The target, a toxin from Cyanobacteriota (possibly a single domain of it): MSQRYVIAIQASRDIESIADYLANNSGFDAADRFTINLTKKFRKLTRFPNIGRRRDELSSGLRSLPFETYLIFYRSTSEEIEIARVVNGYQDLEAFRTYALTEDPK

The starting binder, an antibody Fv: VH: QVQLVQSGAEVKKPGSSVKVSCKASGYTFTKYGISWVRQAPGQGLEWIGGIDVPDDDTNYNAKFQGRVTITVDKSTTTAYMELSSLRSEDTAVYFCARNEISDGAYYFDVWGQGTTVTVSS VL: DIQMTQSPSSLSASVGDRVTITCKASQSIIDELAWYQQKPGKAPKFLIYAASNLASGVPDRFSGSGSGTDFTLTISSLQPEDFATYFCQQYFVFPLTFGQGTKLEIK

Computed backbone of the complex, before any changes:
């Protein structure tokens, strides 16, 4: 069964920030590969919504999936995957909870 | 009985390639991932990369990116790791190991017996 | 990459002793830590996942604890078959990384 995915506004900002960083420090090809491969992971989540680790300790219903050096945070309902955040997986998750998991409405 | 059985020992020259096989049995191959981990003589364990069998999705350690290819043959329930441009530092025992796909479970509950690869002039 | 540092590098103990091995992550990995036992010439054997959950068939003298960066493996009453090298492994992010190992020798 196919779910669809949506990208929350904060996750869109995360992705743009990472892509900009990669373009500036590793070239546009690196940024393009990141975006392409990240999108493949989002499509994988629509097929395997429970593949990510439960993160209820951070927020109810949240899951995380590792992707390269990053973590993809998402929620799954019967109808869709919501990509909540995409963050550097080497950050302290306690500091991360303070600012990173607050979603904008929408 | 859940089992991973690897191909036999290999002796290789620098600059060549090696392809190690890992035959899985006793479980549903397409519900798991397979990773490759190596151990140089007297050293610790180093993750090379892995594959999620259901969708052939691979993840590689950047140290090996560009010289390693991990594949599966679902019809024979066999995983393969090919390492190219071999150097003496690649001398190690190479293990395959499986993990469950669900719930971010990248720990390894079943291991193959290991394949010794020796790279020498 | 997240570095995993074990201590001690080696230790000697007697049958019946309580043994504690530590593993420290260079960054928080929450509880995404596994422990393995490896005997010479053999593949690693899976012991513990999620820092504290025993794998099926592992004797209850083994236990794990910790979260964040500091983790311990404890053997409450050492048996002769527990002579081995022990490895921790984080699975929080790629690349997956292992501690350098702790060699446990029986006195």
């Amino acid at each position: 069964m196919s779910q669809r995915y949506v990208i929350a506004i904060q996750a869109s900002r995360d992705i743009e920030s990472i892509a900009d960083y990669l373009a500036n420090n590793s070239g546009f090809d690196a940024a393009d590969r990141f975006t392409i491969n990240l999108t493949k992971k989002f499509r994988k989540l629509t097929r395997f919504p429970n593949i990510g680790r439960r993160r209820d300790e951070l927020s109810s219903g949240l899951r995380s999936l590792p992707f390269e050096t990053y973590l993809i945070f998402y929620r799954s309902t019967s109808e869709e995957i919501e990509i909540a955040r995409v963050v550097n997986g080497y950050q302290d998750l306690e500091a991360f909870r303070t600012y990173a998991l607050t979603e904008d409405p929408k | 009985q859940v089992q991973l059985v690897q191909s036999g020992a290999e002796v290789k020259k620098p600059g060549s390639s090696v392809k190690v096989s890992c035959k899985a049995s006793g479980y549903t191959f397409t519900k798991y991932g397979i990773s490759w981990v190596r151990q140089a003589p007297g050293q610790g364990l180093e993750w090379i990369g892995g594959i999620d069998v259901p969708d052939d999705d691979t993840n590689y350690n950047a140290k090996f990116q560009g010289r390693v290819t991990i594949t599966v043959d679902k019809s024979t329930t066999t995983a393969y790791m090919e390492l190219s441009s071999l150097r003496s530092e690649d001398t190690a025992v190479y293990f395959c190991a499986r993990n469950e796909i669900s719930d971010g479970a990248y720990y390894f509950d079943v291991w193959g017996q290991g394949t010794t690869v020796t790279v020498s002039s | 990459d997240i570095q995993m540092t074990q201590s001690p590098s080696s230790l000697s103990a007697s049958v019946g002793d309580r043994v504690t091995i530590t593993c420290k992550a260079s960054q928080s990995i929450i509880d995404e830590l596994a422990w393995y036992q490896q005997k010479p010439g053999k593949a690693p054997k899976f012991l513990i996942y999620a820092a504290s959950n025993l794998a099926s068939g592992v004797p209850d003298r083994f236990s794990g604890s910790g979260s964040g960066t500091d983790f311990t493996l404890t053997i409450s009453s050492l048996q002769p078959e527990d002579f081995a090298t022990y490895f921790c492994q984080q699975y929080f992010v790629f690349p997956l990384t292992f501690g350098q190992g702790t060699k446990l020798e029986i006195k």

The site combines basic residues (K41, K44, R53, R55, R63) with hydrophobic and aromatic ones (F48, I51, P66, L71, Y90, L93). Binder residues are always marked heavy or light, and unmarked residues are the target's. Numbering is sequential along each chain, without an antibody scheme. Every structure and outcome here comes from computation, and none from an experiment. Each mutant is compared with the reference, the best design so far, initially the starting Fv.

Is heavy G104->D an improvement over the reference? This CDR-H3 glycine makes a backbone-to-backbone hydrogen bond with target I51.

Result: No, it is predicted to be a large step backward. No reliable pose emerges; the close backbone approach may leave little room for a side chain.

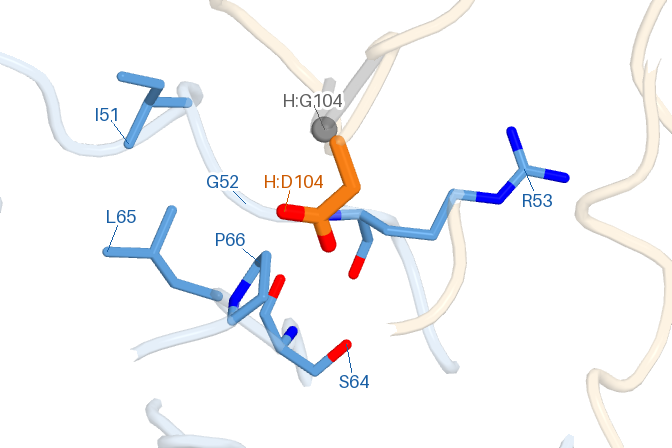
Heavy G104->D laid onto the earlier pose near I51, G52 and P66, with the old residue gray, the new one orange and target residues blue. Only one of the repeated predictions is pictured each time, with dashes for its possible hydrogen bonds; the text follows the consensus of the predictions, so the two can differ.

Is heavy D55->N, in CDR-H2, worth making? The aspartate lies against target K44 and F48 and forms a salt bridge with K44.

Result: Probably not; binding is predicted to fall. The pose shifts, with the asparagine hydrogen-bonding to the backbone of N50, G52 and R54. Since the two side chains are similar in shape, the charge probably helps anchor this loop at K44.

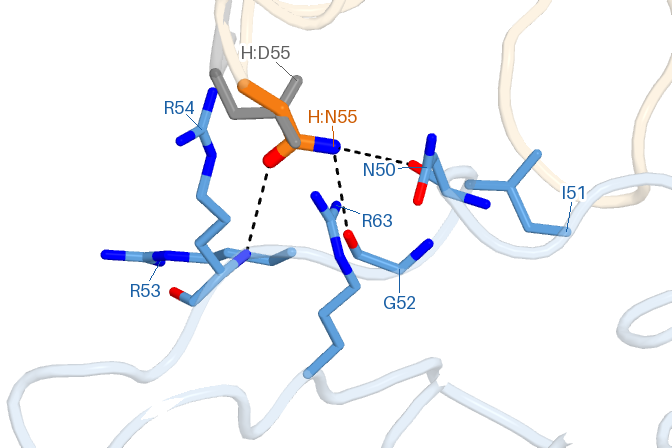
Heavy D55->N near N50, G52 and R54, with the old binder laid onto the new pose.

Following heavy D55->K + heavy I101->W + heavy G104->S, how does the binder compare? The aspartate pairs with target K44, while both CDR-H3 residues contact I51.

Result: It is predicted to bind far worse, and cannot be placed with confidence. Lysine may repel K44 and the larger CDR-H3 residues may crowd I51, but these effects cannot be separated.

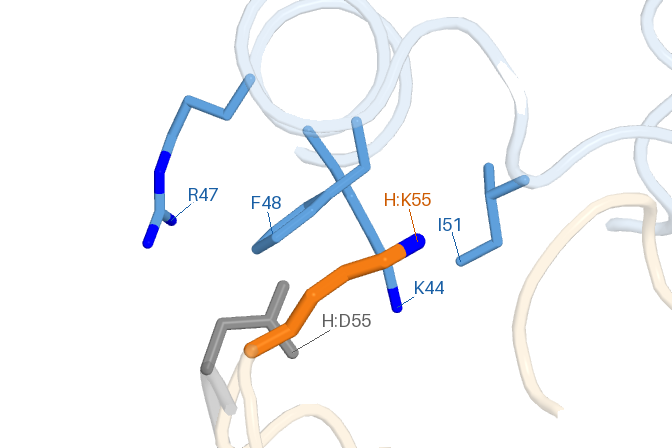
Heavy D55->K laid onto the earlier pose near K44, R47 and F48.

Does light F92->L + light F94->L improve on the reference? In CDR-L3, the first ring rests on target R55, L71 and L93; the second rests on P66, with its backbone hydrogen-bonded to Y90.

Result: Yes, a large improvement is predicted, and this mutant becomes the reference. Light L92 packs against L71 alone, and light L94 keeps only the backbone bond. Smaller side chains may let the loop settle better, though the contacts do not explain the gain or show which mutation supplies it.

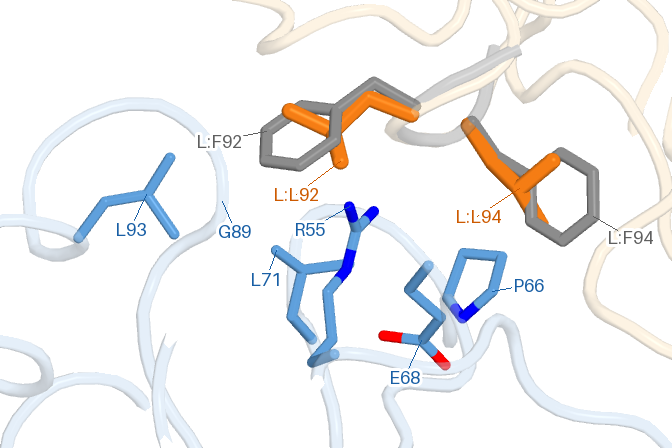
Light F92->L + light F94->L near R55, P66, L71 and L93.

Would heavy D103->E + heavy G104->D be worthwhile? In CDR-H3, the aspartate forms a salt bridge with target R63 and backbone hydrogen bonds with N50 and I51; the glycine also bonds to I51.

Result: Probably not; predicted binding drops steeply, with no dependable pose. Heavy G104->D is very damaging alone, so this says little about the glutamate.

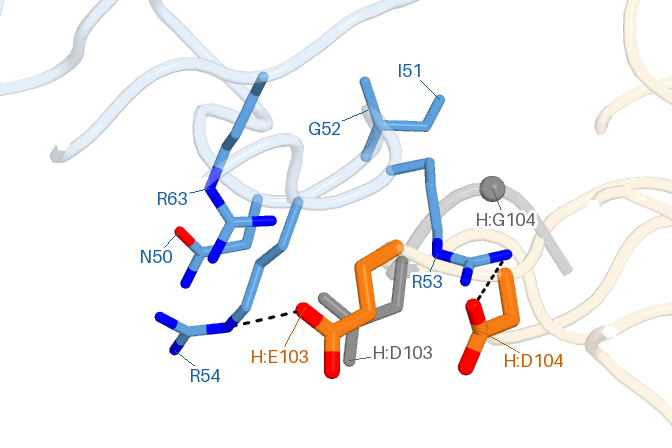
Heavy D103->E + heavy G104->D near N50, I51 and R63.

How does heavy Y106->T + light I30->Y + light P95->G compare with the reference? The CDR-H3 tyrosine sits against target P66, the CDR-L1 isoleucine grazes R55 and E57, and the CDR-L3 proline just reaches Y90.

Result: It is expected to bind much more weakly, and its placement is uncertain. Losing the ring at P66 or loosening CDR-L3 with glycine could contribute, but no single mutation can be blamed.

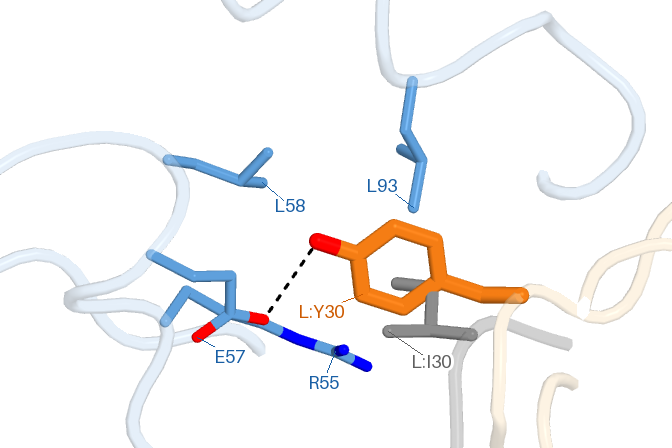
Light I30->Y near R55, E57, L58 and L93.

Is light E32->D an improvement? This CDR-L1 glutamate lies along target R53 and R55, forming salt bridges with both.

Result: No, it is predicted to be on par, and the reference stays. Aspartate keeps the salt bridges, while light I30 gains packing against R55 and light L94 against P66. Charge seems to matter more than length here.

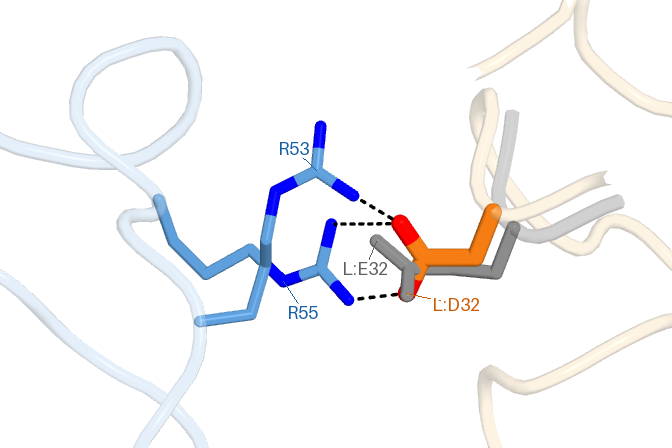
Light E32->D beside R53 and R55.

Is heavy D52->W + heavy D57->E + light L92->V worth trying? Both CDR-H2 aspartates pair with target K44, heavy D57 also with K41, and the leucine touches L71.

Result: Probably not; a large loss of binding is predicted, and no clear pose forms. Tryptophan removes a charge and adds bulk beside K44, a plausible cause, though the subtler mutations may share the blame.

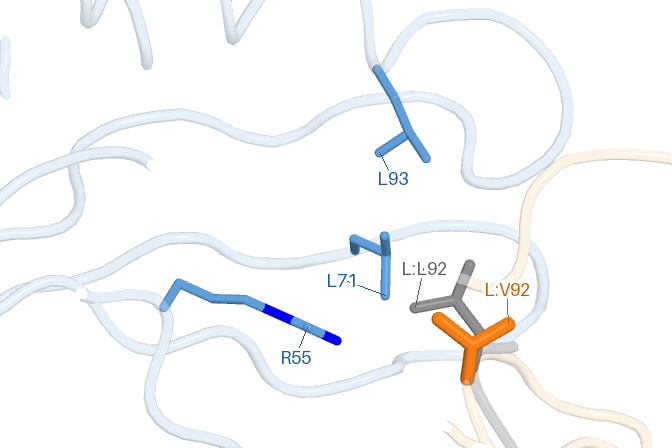
Light L92->V laid onto the earlier pose near R55, L71 and L93.

After heavy D55->Q + light D31->R + light V93->S, how does binding compare? Heavy D55 pairs with target K44, light D31 in CDR-L1 pairs with R53, and the CDR-L3 valine nestles against L71, G89 and Y90.

Result: Computed binding is far worse, with no trustworthy pose. The likely costs are lost salt bridges, an arginine facing R53 and a polar group in a hydrophobic spot.

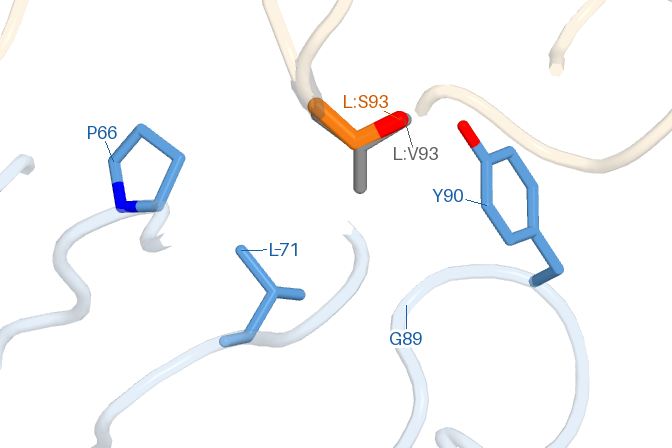
Light V93->S laid onto the earlier pose near L71, G89 and Y90.

Does heavy N59->Y + light E32->Y + light L92->I beat the reference? The CDR-H2 asparagine brushes target K41, the glutamate pairs with R53 and R55, and the leucine contacts L71.

Result: No, the prediction is a major setback. Heavy Y59 finds no stable contact. Light Y32 lies on R53 and hydrogen-bonds to the R54 backbone, while light I92 touches L93 and bonds through its backbone to R53. Light I2 and light V93 lose their packing against Y90, and light Q27 its bond to G89. The new contacts probably cannot offset these losses and the missing salt bridges.

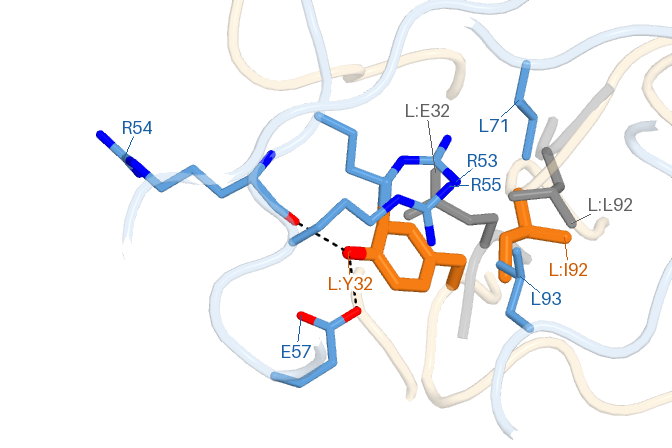
Light E32->Y + light L92->I near R53, R54, R55 and L93.

Would heavy D55->L + heavy G104->R pay off? The aspartate contacts target K44 and F48, and the glycine bonds to the I51 backbone.

Result: Probably not; binding is predicted to fall sharply, and the pose is unresolved. This fits the earlier single mutants, which suggest a need for charge at the first position and minimal bulk at the second.

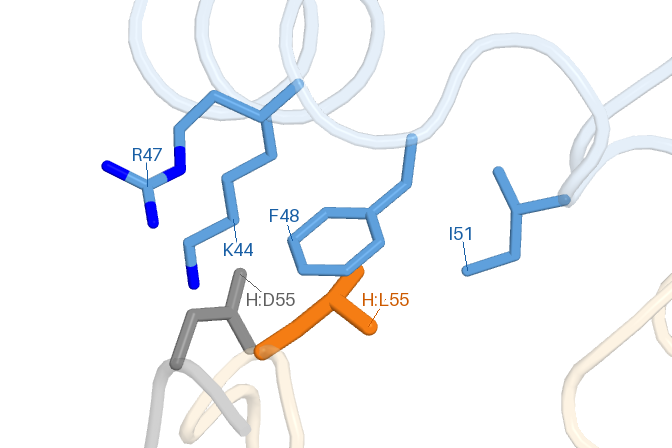
Heavy D55->L near K44, R47 and F48.

With light I30->F + light E32->D + light L94->F, how does the binder fare? The isoleucine only skims target R55 and E57, the glutamate pairs with R53 and R55, and the leucine's backbone bonds to Y90.

Result: It is predicted to bind better and becomes the reference. Light F30 spreads over R55, L58, L93 and E94, light D32 keeps the salt bridges, and the restored light F94 regains P66. Because light E32->D alone is neutral, the added aromatic packing probably supplies the gain.

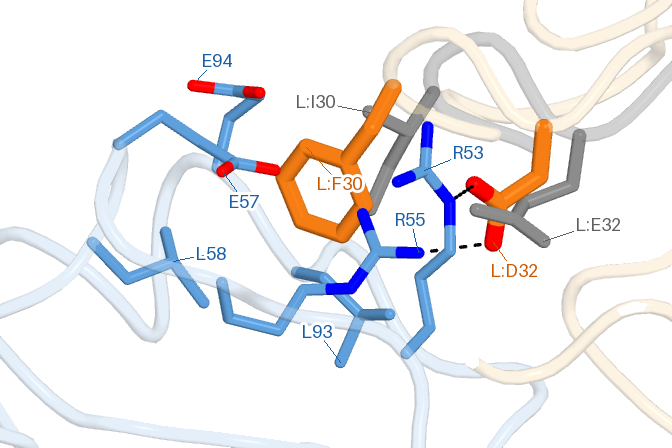
Light I30->F + light E32->D near R53, R55, L58, L93 and E94.

Is heavy N99->Y a step up from the reference? This CDR-H3 asparagine has no lasting contact with the target.

Result: Yes, an improvement is predicted, and the mutation is carried forward. The tyrosine makes no steady contact either, but heavy D103 gains packing against R53 and a hydrogen bond to the R54 backbone, while heavy I101 leaves F48. The ring may act indirectly by shaping the loop.

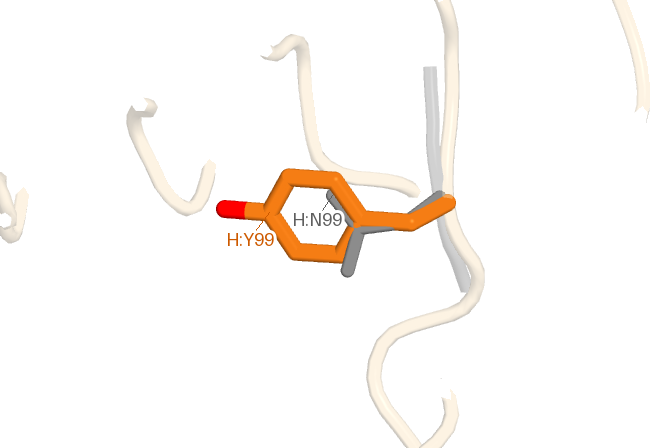
Heavy N99->Y, with no target residue close enough to be drawn.

Is light F94->Y worth adopting? The phenylalanine covers target P66, and its backbone bonds to Y90.

Result: Not for binding; little change is expected, so the reference stands. Tyrosine makes the same contacts, suggesting that its hydroxyl is tolerated but adds nothing.

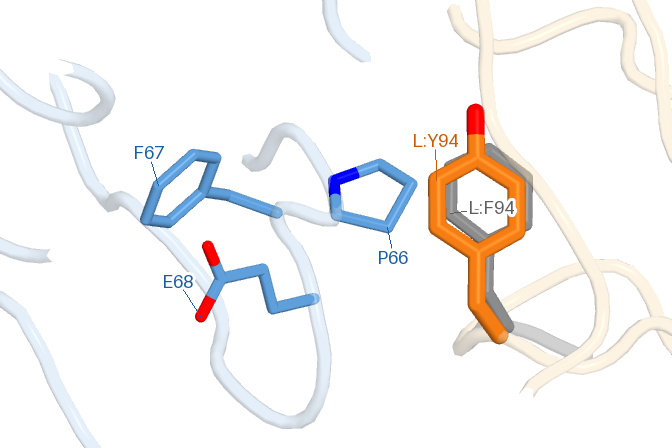
Light F94->Y near P66, F67 and E68.

Following heavy D52->Y + light F30->Y, how does the binder compare? The aspartate forms a salt bridge with target K44, and the phenylalanine rests on R55, L58, L93 and E94.

Result: It is predicted to bind far worse. Heavy Y52 trades the salt bridge for packing against K44 and F48, and light Y30 retains only L58 and L93. Heavy D103 also loses its hold on R53, and light Q27 its bond to the Q91 backbone. Lost charge, a poorly fitting hydroxyl or both could be responsible.

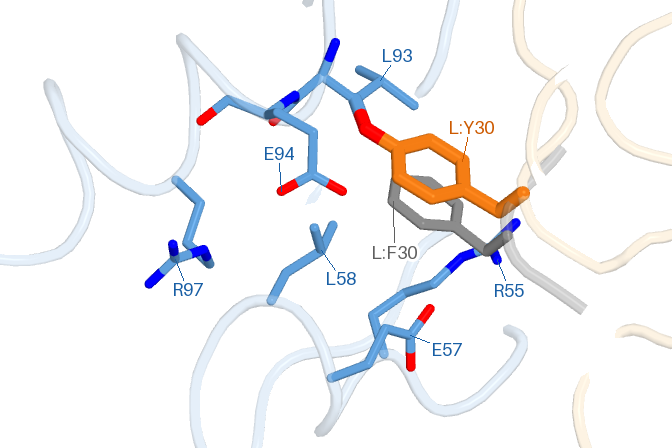
Light F30->Y near R55, L58, L93 and E94.

The best design overall, predicted to bind far better than the start, carries heavy N99->Y + light I30->F + light E32->D + light F92->L: VH: QVQLVQSGAEVKKPGSSVKVSCKASGYTFTKYGISWVRQAPGQGLEWIGGIDVPDDDTNYNAKFQGRVTITVDKSTTTAYMELSSLRSEDTAVYFCARYEISDGAYYFDVWGQGTTVTVSS VL: DIQMTQSPSSLSASVGDRVTITCKASQSIFDDLAWYQQKPGKAPKFLIYAASNLASGVPDRFSGSGSGTDFTLTISSLQPEDFATYFCQQYLVFPLTFGQGTKLEIK

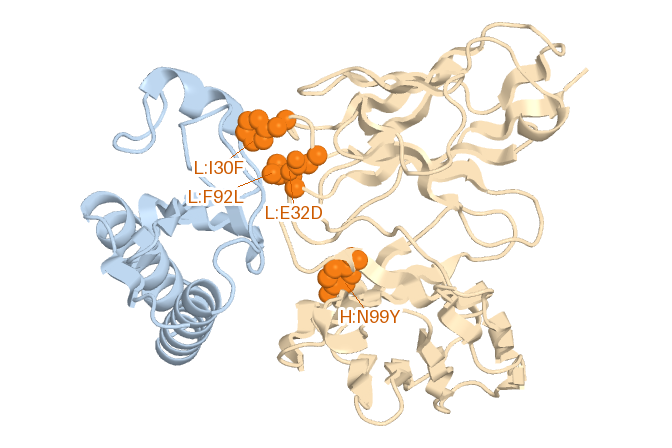
The whole final complex, with the target pale blue, the binder pale orange and side chains that differ from the start as orange spheres.

The predictions favor acidic side chains facing this toxin's basic patches: heavy D52, D55 and D57 at target K44 and K41, heavy D103 among target R53, R54 and R63, and light D31 plus either acid at light 32 against target R53 and R55. In CDR-H3, they favor glycine at heavy 104 for backbone pairing with I51, and tyrosine at heavy 99, apparently as indirect support.

Around these charges, the favored packing comes from phenylalanine at light 30, leucine at light 92, and phenylalanine or tyrosine at light 94. Light V93, heavy I101 and heavy Y106 also pack against the target, though their individual importance is untested. The clearest things to avoid are neutralizing heavy D55 and adding a side chain at heavy 104. Aromatics at heavy 52 or light 32, and tyrosine at light 30, also look unfavorable, but that evidence comes only from combined mutations.